# Mutational analysis of a nanobody against a cAMP-binding domain

The target is a Balneolaceae cAMP-binding domain, from CRP or a regulatory subunit of cAMP-dependent protein kinases.

Target sequence: MGKRKTTPLKDYAPDGHHCSLELKTSKLGMVSFFRDLKQEDLDEIVKRFSATHYREGAEIYYQGDPANYLRVVVDGAVKLLRYTDEGKDVVLDILEPGSYFGSLKLLGSDVYTESAVAQSGCCILSVGLKDFREILQEYPSVGIAILEVSAEKLRSSQEQIKQLTTEPVETRIANILLTLTEKFGENKKEGTLIQLPFSRKDLADMAGTTTESASRVMSNFQKEGIIETGRQWVALKDIKKLRTIIED

Starting nanobody, numbered sequentially along the chain: EVQLVESGGGLVQPGGSLRLSCAASGFSLSSFRRIGWVRRAPGKGEELVARISLKLGITSYADSVKGRFTISADISKNTAYLQMNSLRVEDTAVYYCAKVQAFIRFPGYGYDYWGQGTLVTVSS

Predicted complex (target, then binder):
Amino acid sequence: MGKRKTTPLKDYAPDGHHCSLELKTSKLGMVSFFRDLKQEDLDEIVKRFSATHYREGAEIYYQGDPANYLRVVVDGAVKLLRYTDEGKDVVLDILEPGSYFGSLKLLGSDVYTESAVAQSGCCILSVGLKDFREILQEYPSVGIAILEVSAEKLRSSQEQIKQLTTEPVETRIANILLTLTEKFGENKKEGTLIQLPFSRKDLADMAGTTTESASRVMSNFQKEGIIETGRQWVALKDIKKLRTIIED
Amino acid sequence: EVQLVESGGGLVQPGGSLRLSCAASGFSLSSFRRIGWVRRAPGKGEELVARISLKLGITSYADSVKGRFTISADISKNTAYLQMNSLRVEDTAVYYCAKVQAFIRFPGYGYDYWGQGTLVTVSS
Repeated sequence: MGKRKTTPLKDYAPDGHHCSLELKTSKLGMVSFFRDLKQEDLDEIVKRFSATHYREGAEIYYQGDPANYLRVVVDGAVKLLRYTDEGKDVVLDILEPGSYFGSLKLLGSDVYTESAVAQSGCCILSVGLKDFREILQEYPSVGIAILEVSAEKLRSSQEQIKQLTTEPVETRIANILLTLTEKFGENKKEGTLIQLPFSRKDLADMAGTTTESASRVMSNFQKEGIIETGRQWVALKDIKKLRTIIED
Repeated sequence: EVQLVESGGGLVQPGGSLRLSCAASGFSLSSFRRIGWVRRAPGKGEELVARISLKLGITSYADSVKGRFTISADISKNTAYLQMNSLRVEDTAVYYCAKVQAFIRFPGYGYDYWGQGTLVTVSS
């Protein structure tokens, strides 16, 4: 009996027909840049966005491409990563719905400093530089909100650098699992399923370690009853134990 | 319009209690996955003192407030709360209700402030 378990993960709609303009309006209101806007203004702004469905694994943009679009995740998940000269990937974040990504000249570099890949099937809104500049001129509160979000991202990144230099691999993986649970978790009868496909390599790249080290930690967590896992999925069985590891 | 409005701040003596409220309007609070309370004191940095996963019911607290503060949410009233007990002078701050952004690296949480905040003053 050489059969592997089937995955408990949901299939995302492969043709993307639910990635429509009407669904986009409710999701844009959740983006922090637009938090102060009236619904009628959101309805006008959404017309300047394009909706695109990406299948799992599709590359949305590559590191070094011209940074002509700001993007918002409406549904699904997006991985941000940086490729290195040695071929090691560094995963910067896994974005949940309501997150923005992609740099515009107004927000930084002329090129994307990272690659964006669909971690699951996803629905992405995109706005070009010209249209976004017009939005900022018509709605100055959006510009102020962008500055506030950018300052928070900088502060968070500085703290992440500090933690990477001081925390053991086990603690880093525990933090990543808890964070993915808070982003993509769904309560099930026997635990909390992280509704996100990800591999041991993805986990290692998030933690800044080798796949072998990440796999050893995950095997130990499973032996201790903290998680249940299979190919590209993880369920948390004992979140309290996981938190104990982090709090040490 | 989409708003989070904080209330319940005030002047209280050390050892006292206050309950802060964060009322959402223009959207359902359940549309956020996480909400939290951030405080800012004059001349000090910002601190995320409490957060809650609205879908999972999971809570987390800063060490400075563990055992004294309790975060909760009532989706039917579209409101989040911070119960603050055993208040100390060092808890004096403006408290903001914020959408909590999670990052994959520890302690990778960011905040999007949506309201004006509510002032809590602890003094005799």

All structures and binding outcomes described here are computed predictions rather than measurements.

## 1. R105A+F106H

In the R105A+F106H variant, predicted recognition of the target is far poorer than in the starting design. In the binder's CDR3, R105 originally hydrogen-bonds to the backbone of target V91 and M206, while F106 rests against target Q163. The variant has no reliable binding pose. Losing arginine's reach and hydrogen-bond donors could explain this, but the two mutations are not separated.

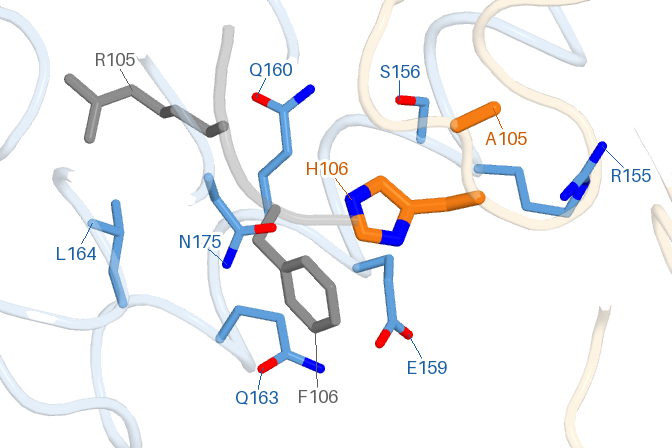
R105A+F106H laid onto the earlier pose near target Q160, Q163 and L164, with old side chains gray, new ones orange and target residues blue. Here and below, any dashes link polar atoms that lie close in one sampled model; some don't hold up in repeat predictions, and the text doesn't count them.

## 2. R34M+R51Y

R34M+R51Y is predicted to underperform the starting design, still the best so far. Binder R34 (CDR1) and R51 (CDR2) form salt bridges with target E96 and E182, respectively. M34 retains only packing against E182, and Y51 offers it a neutral hydrogen bond. Several contacts elsewhere also disappear. This acidic patch appears to prefer positively charged partners.

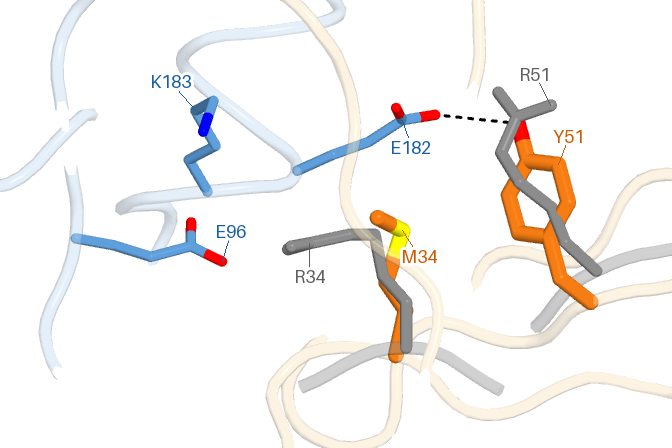
R34M+R51Y beside target E96, E182 and K183.

## 3. R33H+L56Y

With R33H+L56Y, predicted affinity falls sharply. Binder R33 (CDR1) hydrogen-bonds to the backbone of target E182, K183 and G185, and binder L56 (CDR2) lies against target T181, G185, E186 and T192. The variant cannot be placed with confidence. Histidine may be too short to reach that backbone, tyrosine may be too bulky, or both.

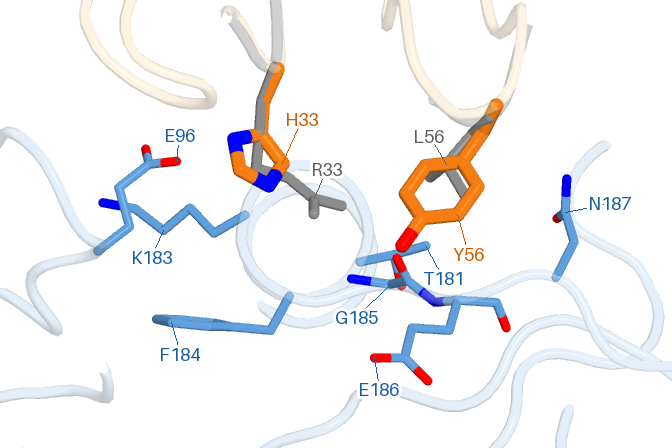
R33H+L56Y laid onto the earlier pose near target T181 and K183 to N187.

## 4. I58F+Y109F

In the I58F+Y109F variant, predicted recognition is better, and both mutations are carried forward. In CDR2, I58 only grazes the target, whereas the larger F58 packs against target T181 and I239. In CDR3, F109 stays against target E182 but lacks tyrosine's hydrogen bond to it. Binder T59 also loses its backbone hydrogen bond to target R243. Added nonpolar packing may outweigh these losses, although neither mutation can be credited alone.

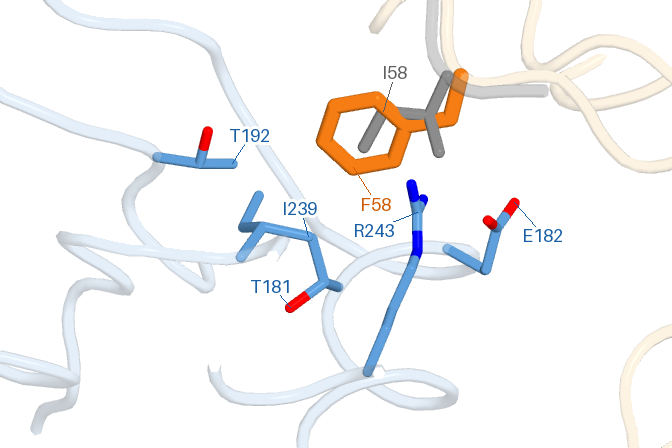
I58F beside target T181, I239 and R243.

## 5. R33I+I104R

Against the best design so far, R33I+I104R is predicted to perform far worse. Isoleucine cannot supply the side-chain hydrogen bonds of binder R33. In CDR3, I104 sits against target D93, I176, T179, L180 and M206, a largely uncharged site that may not accommodate a long, charged arginine. No dependable pose emerges to distinguish these explanations.

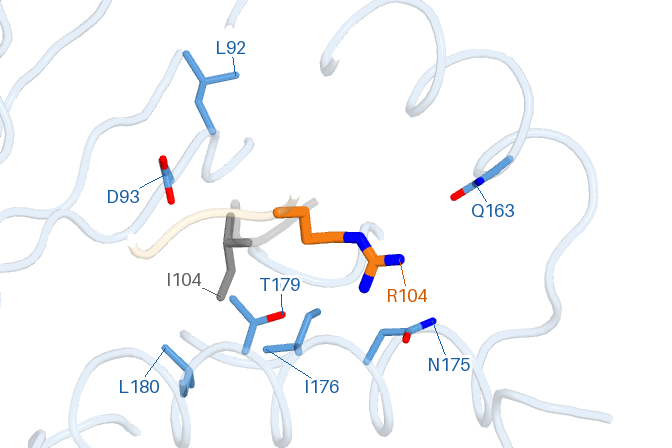
I104R laid onto the earlier pose near target D93, I176, T179 and L180.

## 6. R34F+F103Y

With R34F+F103Y, modelled affinity drops steeply. Phenylalanine cannot reproduce binder R34's salt bridge with target E96 or its hydrogen bond to the E182 backbone. F103Y adds a hydroxyl to a CDR3 ring that lies against target S156. The new pose is uncertain, and although a second loss involving R34 suggests that its charge matters, F103Y may contribute.

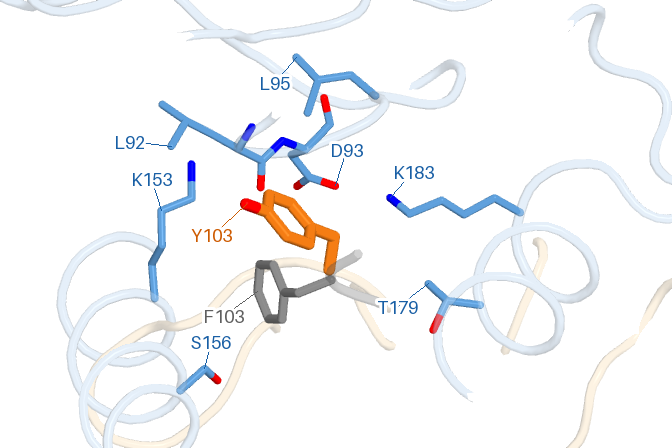
F103Y laid onto the earlier pose near target L95, K153 and S156.

## 7. Y113V

In the Y113V variant, computed recognition improves, and the mutation is retained. This CDR3 position hydrogen-bonds to target R35 through its backbone, so the bond survives removal of the ring. Neighbouring binder D112 gains a salt bridge with R35, perhaps because the smaller valine lets the charged groups approach.

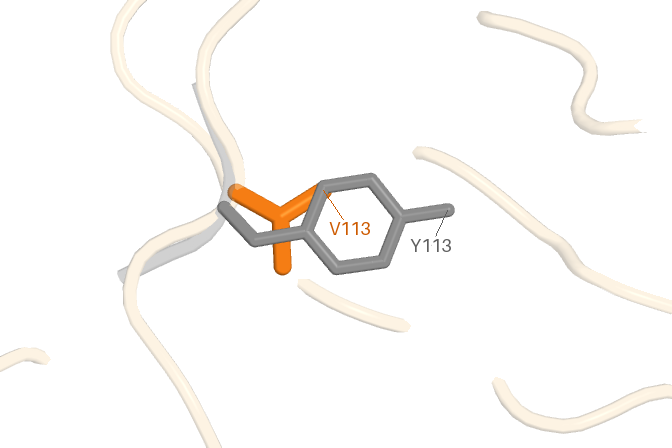
Y113V, with no target residue close enough to be drawn.

## 8. A102P+I104G

A102P+I104G is predicted to outperform the best design so far and takes its place. In CDR3, P102 keeps alanine's packing against target K183 but loses the backbone hydrogen bond. G104 gives up isoleucine's extensive packing and its backbone bond to target D93, and only brushes target S156, Q160 and T179. Binder R33 gains packing against K183, while binder R34 and R105 lose some contacts. These changes do not explain the improvement, though a rigid proline near a flexible glycine may favor a suitable loop shape.

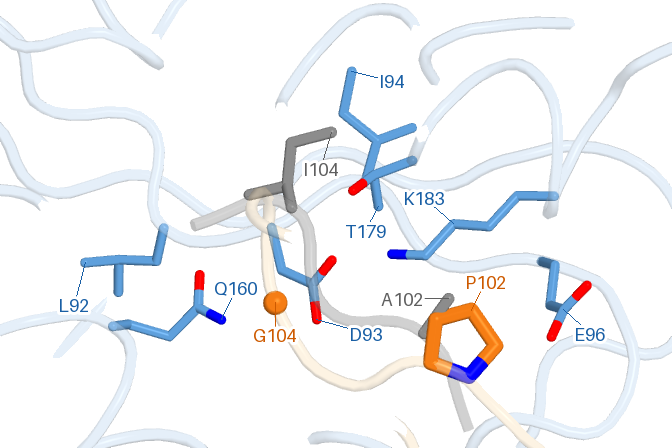
A102P+I104G beside target D93, Q160, T179 and K183.

## 9. R33Y

With R33Y, expected affinity falls greatly. Binder R33 bonds to the target backbone and lies against target K183 and F184, whereas Y33 makes no lasting contact. The pose shifts, and binder L56 loses its hold on target E186 and N187. This single mutation suggests that arginine's long, hydrogen-bonding side chain anchors the surrounding interface.

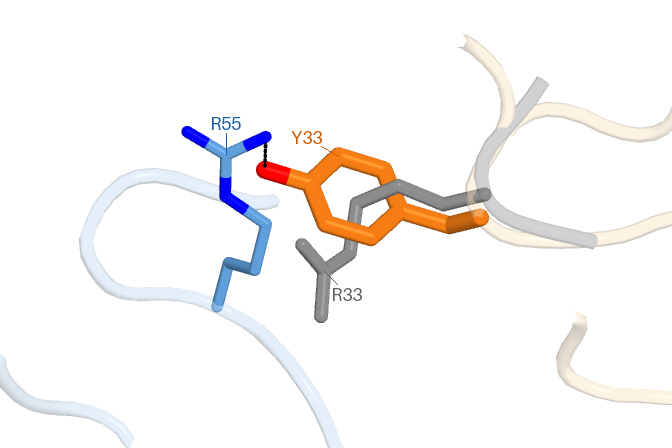
R33Y near target R55, with the earlier binder laid onto the variant's pose.

## 10. G110P+V113E

In the G110P+V113E variant, predicted recognition is much poorer. By now these CDR3 residues make only marginal contact, G110 with target E152 and V113 with target R35, so lost contacts hardly explain why no reliable pose is found. Proline may forbid a backbone shape that glycine allows, or glutamate may disturb the adjacent salt bridge.

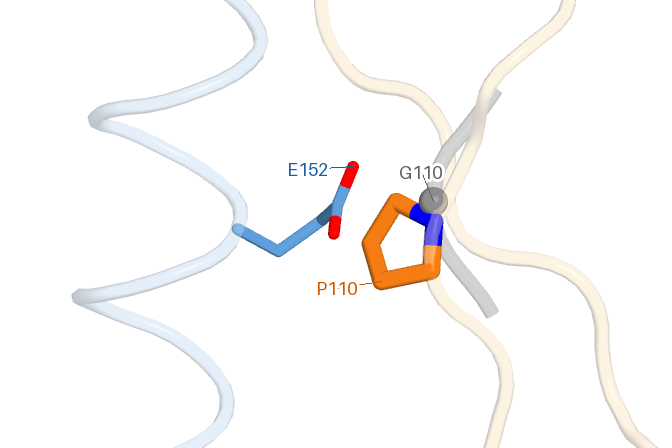
G110P beside target E152.

## 11. F109M

F109M is predicted to trail the best design so far by a wide margin. Binder F109 rests against target E182, but M109 finds no stable contact, and binder F103 loses its packing against target E152 and S156. Hydrophobicity alone seems insufficient here, and a flat, rigid ring may help organize CDR3.

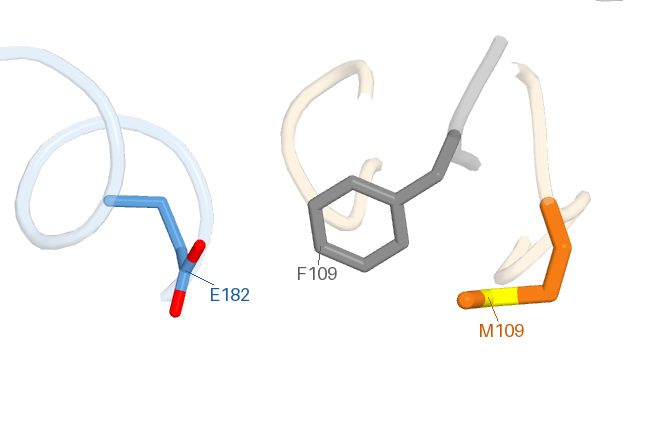
F109M beside target E182.

## 12. D112V+V113E

With D112V+V113E, computed affinity falls sharply. Binder D112 hydrogen-bonds to target S32 and pairs with target R35. The variant adopts a different pose, in which V112 has no persistent contact and E113 merely skims target L37, K38 and Q39. Moving the negative charge along by one position apparently fails to replace D112, although V113E may be harmful in itself.

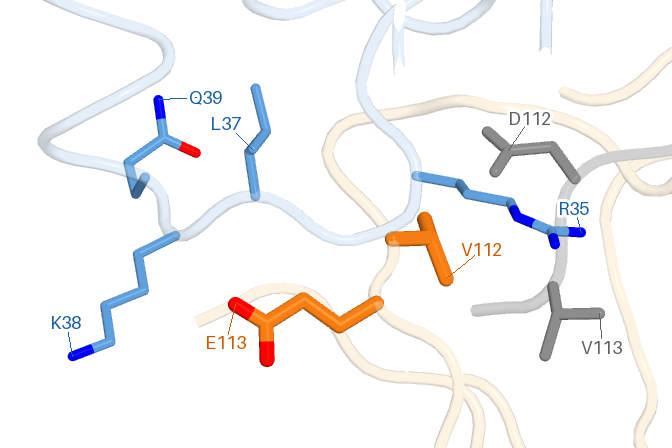
D112V+V113E near target R35, L37, K38 and Q39, with the earlier binder laid onto the variant's pose.

## 13. R33I

In the R33I variant, modelled recognition is far poorer. The short, nonpolar side chain cannot donate arginine's hydrogen bonds to the backbone of target E182, K183 and G185, and the binder has no well-defined placement. R33I could therefore account for the result of variant 5, which leaves the effect of I104R unknown.

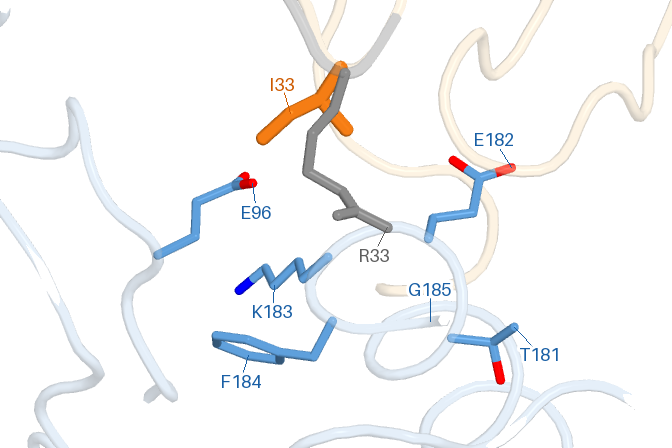
R33I beside target E96 and T181 to G185.

## 14. F109N

Compared with the best design so far, F109N is predicted to fare much worse. Small, polar N109 does not maintain the ring's contact with target E182, the pose shifts, and binder F103 again parts from target E152 and S156. Since tyrosine and phenylalanine hold this site while methionine and asparagine do not, an aromatic ring is the likely requirement.

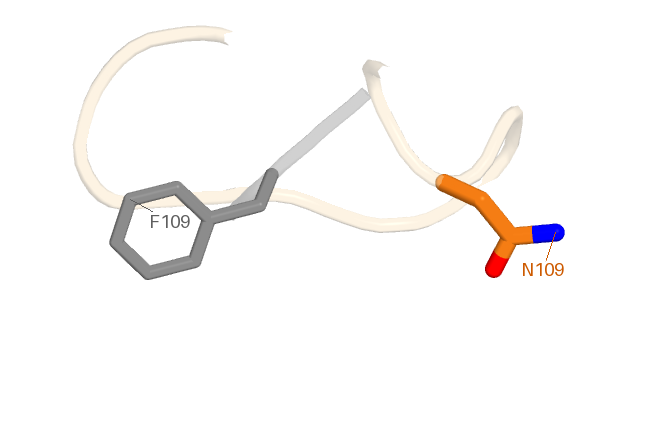
F109N, with the earlier binder laid onto the variant's pose and no target residue close enough to be drawn.

## 15. F106I+V113Q

With F106I+V113Q, predicted affinity declines steeply. Binder F106 only lightly contacts target Q163, N175 and T179, and binder V113 is similarly peripheral to target R35, yet the variant yields no trustworthy pose. The contacts do not explain the loss, and either mutation might alter the conformation of CDR3.

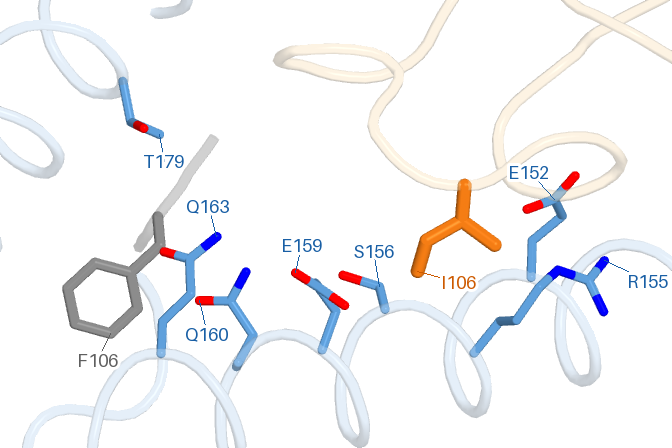
F106I laid onto the earlier pose near target E159, Q160, Q163 and T179.

## The final design and the target's preferences

The best design overall is variant 8, which carries I58F+A102P+I104G+Y109F+Y113V. It is predicted to bind far better than the starting nanobody, with a confidently modelled interface.

Final sequence: EVQLVESGGGLVQPGGSLRLSCAASGFSLSSFRRIGWVRRAPGKGEELVARISLKLGFTSYADSVKGRFTISADISKNTAYLQMNSLRVEDTAVYYCAKVQPFGRFPGFGYDVWGQGTLVTVSS

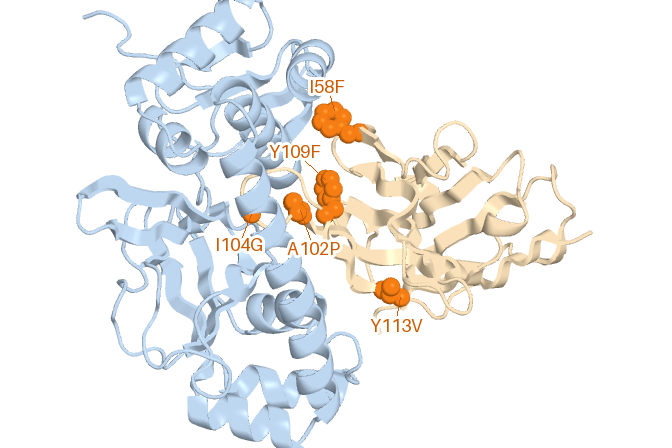
The final complex, with the target pale blue, the binder pale orange and side chains that differ from the start as orange spheres.

The predictions favor a binder anchored on the target segment from T181 to N187. The clearest preferences are arginine at binder position 33, to hydrogen-bond to that backbone, and an aromatic ring at 109, to lie against target E182. Paired mutations suggest, less directly, keeping binder R34 and R51 opposite target E96 and E182, binder D112 opposite target S32 and R35, and binder R105 at the backbone of target M206. Nonpolar packing surrounds these contacts: binder L56 meets target T181, binder F58 meets target I239, and binder F27, F32 and W114 gather around target M30.

In CDR3, the predictions favor valine over tyrosine at 113, and proline at 102 combined with glycine at 104, even at the cost of direct contacts. They argue against replacing R33, removing the ring at 109 or neutralizing the salt bridges. Lightly contacting binder residues such as F106, G110 and V113 also warrant caution, since the paired mutations among them bring large predicted losses.